# Tuning a nanobody against a phage Dps protein

The target was a Dps DNA-binding ferritin-like protein from an uncultured Caudovirales phage, a member of a family known for protecting against oxidative damage. The binding site centered on the end of a helix and the loop that follows it, with neighboring helices at its edges.

Target sequence: MTTVEALQQIFRDNFVAYFRSHVAHVNIVGRNFASDHKLLQKTYEDLQSQIDTLGELLRTLKEYMPCDIQEVLTLSHLETDAIEGTSTELIELVTEDLEHLVAEHRELIGIAEEEGEQQIANYAQDRVLALEKHIWMQRATLEE

Starting nanobody: EVQLVESGGGLVQAGGSLRLSCVASGIDIEDDALAWYRQPPGNERDWVATINDGNTKYADSVKGRFTVSRDNAKNTLYLQMNSLEPEDTATYYCWDYDDDIWGQGTLVTVSS

The two are predicted to dock like this:
């Protein structure tokens, strides 16, 4: 797997995770609505902002941003079926998406370092920290 | 020289099963993103299933009934289709995303 291929896959999965977290944020209900709504807002805003960053990183490598929405959806590792359920189920699904993104960014660190793309390895390291903070907050919310 | 060849289509009664094969030649499909698509008579080509980086994903209409798999030793992609419905009638194509190559298709007809 090349740095370009890893970035393309992360773009697809970040885009799907953004949509799923945004839907969860809007649709969540329950006794903890105000805190859950805000928690998911911070998540989807972070993922949304990465769409441009990932696309521009591909441009710096002389590649184009993935431009076929159907291919983004079909090649994503994440489920693209309806995201619905209880507040606990929604947060769990979003958390699982974030855990997948962490794994992909960790793999990108190694790939990018081997190919001499240190700027991209640094980006991926920063994303692991940001994503792990979201995961920690969400996992703590799911626990007592 | 590089091609994907589907086989295993045919006529089957509703509720039946078929296994489609897609044999690659001239390329190695190991680690490629691979997909099945289908084209119902008179309609557009629709996505069915993907296998990518060991992850499998399915269209809602086939989830739980169809299983995509790969045999790297045989350089072959499979689609196991169970509980077939008349709506599954279509020409089925395999696609290699990495090489942007399509097979010629195999016809599946599901009778009521």

Residues are numbered sequentially along each chain, not by an antibody convention. All structures and binding outcomes here were predicted, not measured.

At the start, the binder's CDR2 lay along target residues Leu73 to Leu78 and reached Gln9, while CDR3 met Glu71, Leu75 and Arg12. In the framework, Trp47 rested on the target's Thr74, and Lys63 formed salt bridges with Glu79 and Asp81. Each mutant was compared with the baseline, the best design up to that point.

## CDR3 and CDR2 along the helix end and loop

With W95F, predicted binding went up. The binder's Trp95 had rested against target Glu71, whereas the smaller Phe made no lasting contact, and binder Thr50 lost its hydrogen bond to the Thr74 backbone. These losses do not explain the gain, but the mutant became the baseline.

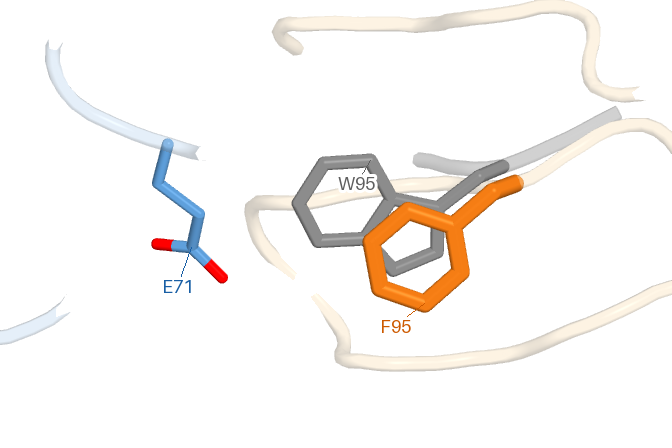
W95F near target Glu71, with the old side chain in gray, the new one in orange and target residues in blue. These views use one predicted model apiece and draw its polar contacts as dashes; the text follows the consensus of the predictions, so the two can differ.

With D53Q, the binder was expected to bind about as before. Like Asp53, Gln both touched and hydrogen-bonded to target His77, and it also reached Met1 and Gln9. Binder Asn52 and Lys57 added backbone hydrogen bonds, yet the extra contacts brought no clear benefit, and Asp stayed.

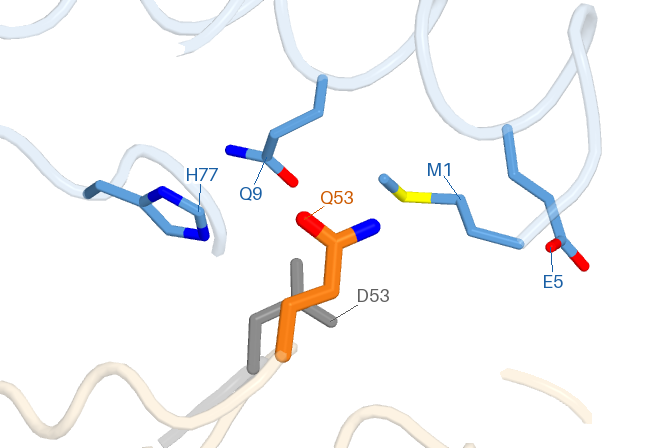
D53Q beside target Met1, Glu5, Gln9 and His77.

Compared with the baseline, Y97F produced tighter predicted binding. The binder's Tyr97 had lain against target Glu71 and Leu75 and hydrogen-bonded to Thr74. Phe traded that bond for packing against Thr74, suggesting that the ring mattered more than its hydroxyl. The replacement was kept.

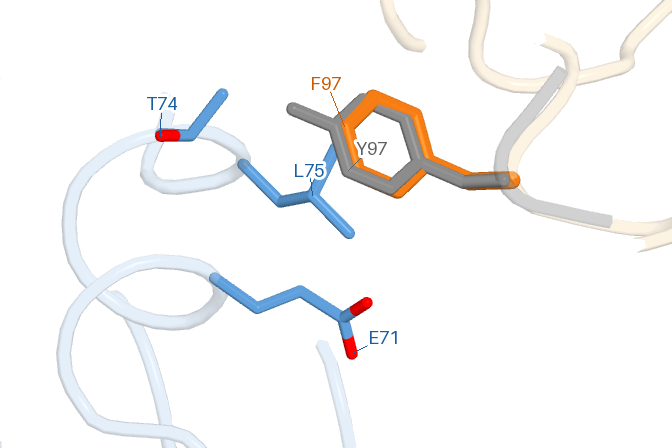
Y97F against target Glu71, Thr74 and Leu75.

D53V strongly disfavored binding in the model and was dropped. The mutant could not be placed reliably on the target. Valine's side chain cannot make the hydrogen bond that binder Asp53 made to target His77, which may be part of the reason.

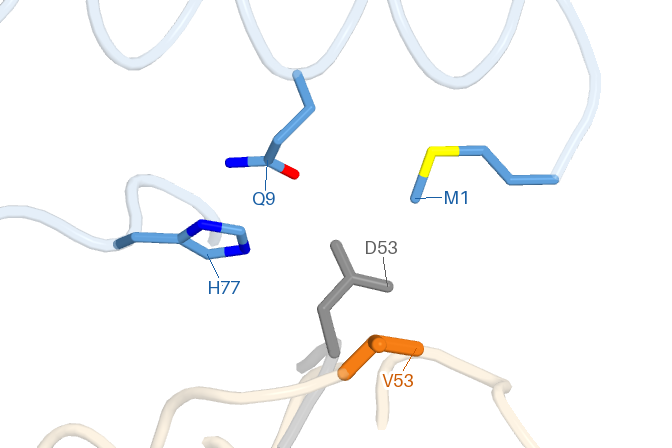
D53V laid onto the baseline's pose, near target Met1, Gln9 and His77.

When T50V was applied, predicted binding rose. The binder's Thr50 had only grazed target Thr74 and Leu75, while Val settled against Thr74. Swapping a hydroxyl for a methyl keeps the shape and probably improved the nonpolar fit. Val50 joined the baseline.

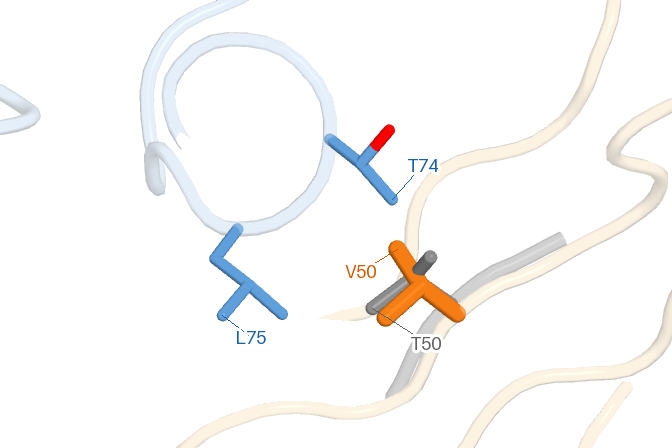
T50V next to target Thr74 and Leu75.

## CDR2 from Gln9 to the target loop

N52V was predicted to bind far more loosely than the baseline. The binder's Asn52 had hydrogen-bonded to target Gln9 and the Leu75 backbone. Val still touched Leu75 and bonded to His77 through its own backbone, but both original bonds vanished. Binder Asp53 also lost its bond to His77 while picking up Met1. The amide seemed to hold this region in place, and it stayed.

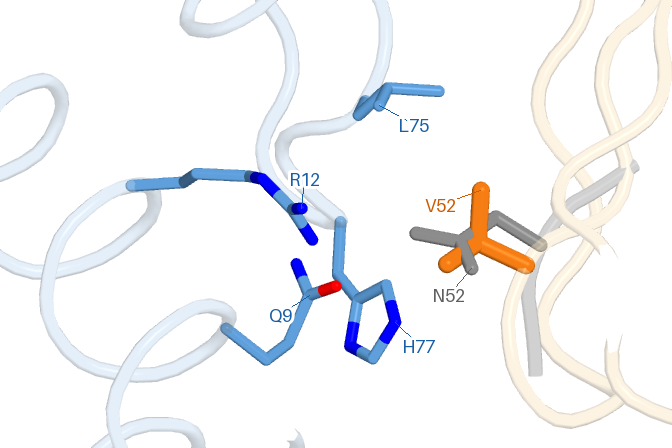
N52V among target Gln9, Arg12, Leu75 and His77.

Making N55Y raised predicted binding. The binder's Asn55 had touched only target His77, whereas Tyr reached His100 as well. A flat aromatic ring is a plausible partner for histidines, and this one was carried forward.

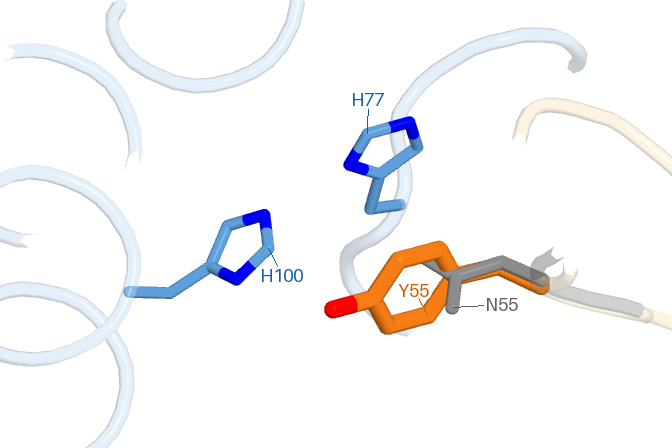
N55Y beside target His77 and His100.

With K57S, the binder was expected to bind much less avidly. Its Lys57 had hydrogen-bonded to the backbone of target Leu73, Thr74, Ser76 and Leu78, and lain against Thr74 and Glu79. A lysine's positive tip suits the exposed carbonyls at a helix end, and Ser was probably too short to reach them. It held no stable contact, and a new bond from binder Tyr55 to target His100 did not compensate. Lys was retained.

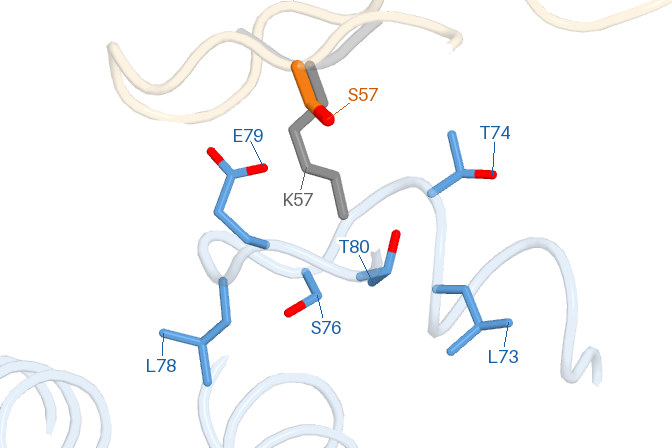
K57S facing target Leu73, Thr74, Ser76, Leu78, Glu79 and Thr80.

## The patch around Thr74 and Leu75

The reversal F97Y produced predicted binding equivalent to the baseline's. Both rings rested on target Glu71 and Leu75, though binder Lys63 lost its salt bridge to Glu79 in the mutant. Phe stayed, but its earlier advantage apparently depended on the surrounding design.

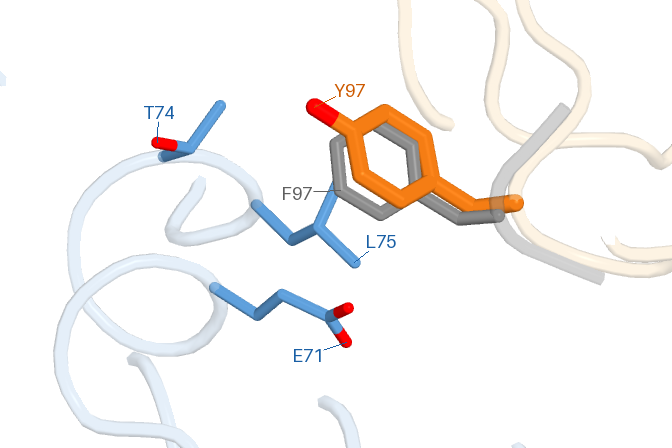
F97Y against target Glu71, Thr74 and Leu75.

V50Q heavily disfavored predicted binding and was discarded. Gln kept Val's contact with target Thr74 and added a hydrogen bond to its backbone. However, binder Lys57 came away from Glu79, and Phe97 from Glu71. The longer side chain may have won its bond at the cost of unseating other residues.

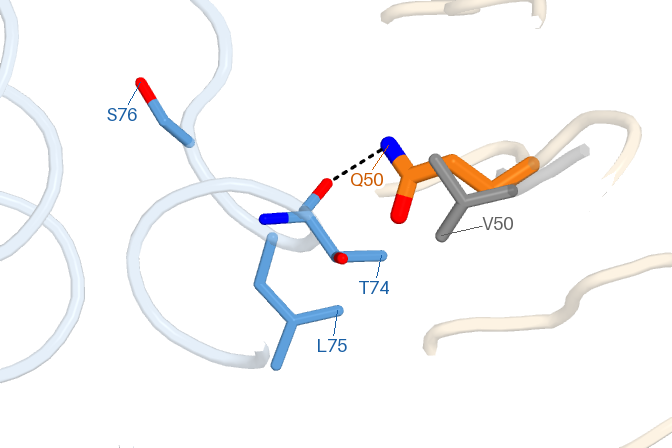
V50Q near target Thr74, Leu75 and Ser76.

## CDR2 around His77

When D53T was applied, predicted binding fell, so Asp remained. Thr still hydrogen-bonded to target His77 but packed against Met1 in place of the histidine, while binder Asn52 gained a backbone bond to His77. A hydrogen bond alone seemed insufficient here, since Asp and Gln had also pressed against the histidine.

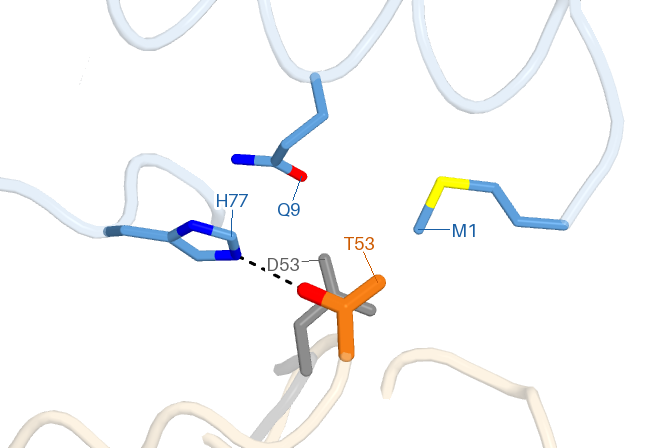
D53T beside target Met1, Gln9 and His77.

Y55T came out looser than the baseline in the prediction and was not kept. Thr touched target His77 but gave up His100, and binder Lys57 lost contact with Glu79. Like the original Asn, Thr was probably too small to span the histidines.

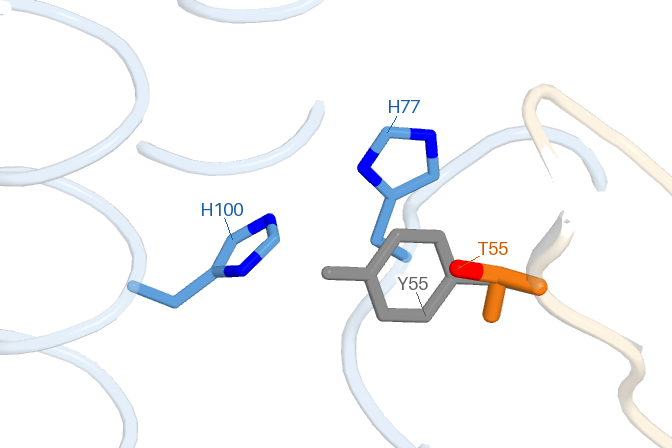
Y55T near target His77 and His100.

Making Y55W lowered predicted binding. Trp touched target His77 and His100 just as Tyr had, so the contacts leave the drop unexplained. The bulkier ring may have fitted less well, and Tyr stayed.

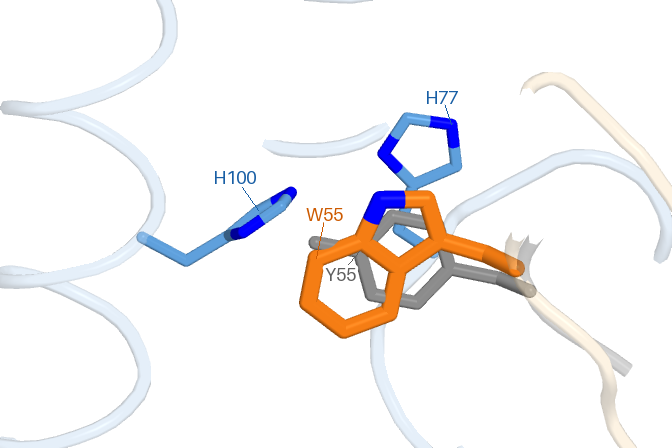
Y55W against target His77 and His100.

With D53P, the binder was expected to bind far less avidly, and no dependable complex emerged. Proline cannot reproduce binder Asp53's hydrogen bond to target His77, and it may also have distorted CDR2. The baseline was unchanged.

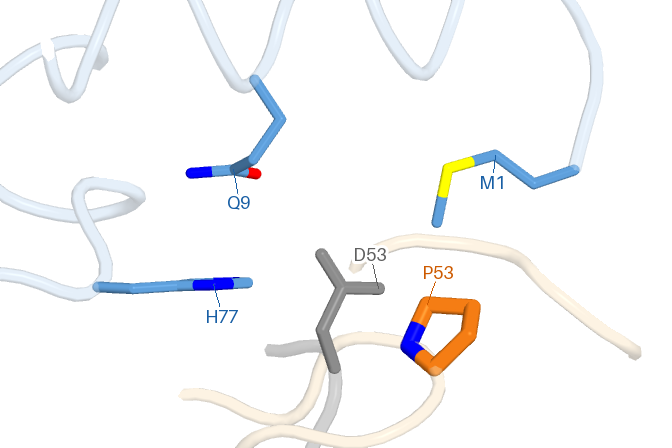
D53P near target Met1, Gln9 and His77.

Against the baseline, N52L produced much looser predicted binding and was set aside. The mutant found no convincing position on the target. Like Val, Leu lacks the amide that bonded to target Gln9 and the Leu75 backbone, the likely cause of both losses.

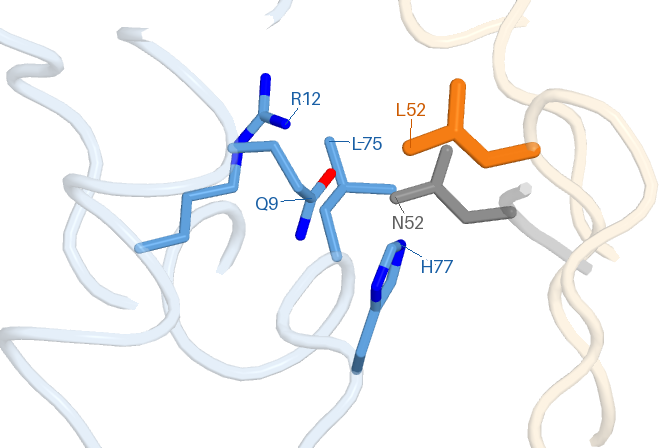
N52L among target Gln9, Arg12, Leu75 and His77.

## What this target wants

The best design combined T50V, N55Y, W95F and Y97F. It was predicted to bind far better than the starting nanobody, with a confidently modelled interface.

Final sequence: EVQLVESGGGLVQAGGSLRLSCVASGIDIEDDALAWYRQPPGNERDWVAVINDGYTKYADSVKGRFTVSRDNAKNTLYLQMNSLEPEDTATYYCFDFDDDIWGQGTLVTVSS

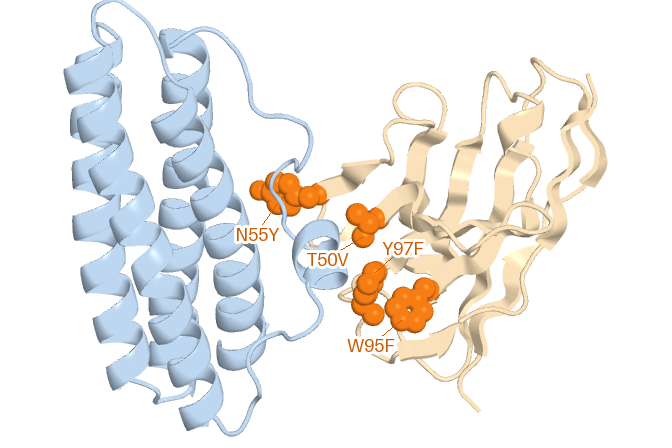
The whole final complex, with the target in pale blue, the binder in pale orange and side chains that differ from the start as orange spheres.

The predictions favored a polar core in the binder's CDR2: Asn52 bonding to target Gln9 and the Leu75 backbone, Lys57 reaching the backbone from Leu73 to Leu78, and Asp or Gln at 53 both bonding to and packing against His77.

Around that core, they favored a compact, nonpolar Val50 on target Thr74, Tyr55 across His77 and His100, and Phe or Tyr at 97 over Glu71 and Leu75. Phe was preferred to Trp at 95, for unclear reasons. The binder's Trp47 on Thr74 and Lys63 paired with Glu79 also contributed contacts but were never varied, nor was Asp98, which remained near the like-charged target Glu5.

The predictions argued against aliphatic side chains at binder position 52, Val, Pro or Thr at 53, shortening Lys57 to Ser, lengthening Val50 to Gln, and exchanging Tyr55 for the smaller Thr or larger Trp.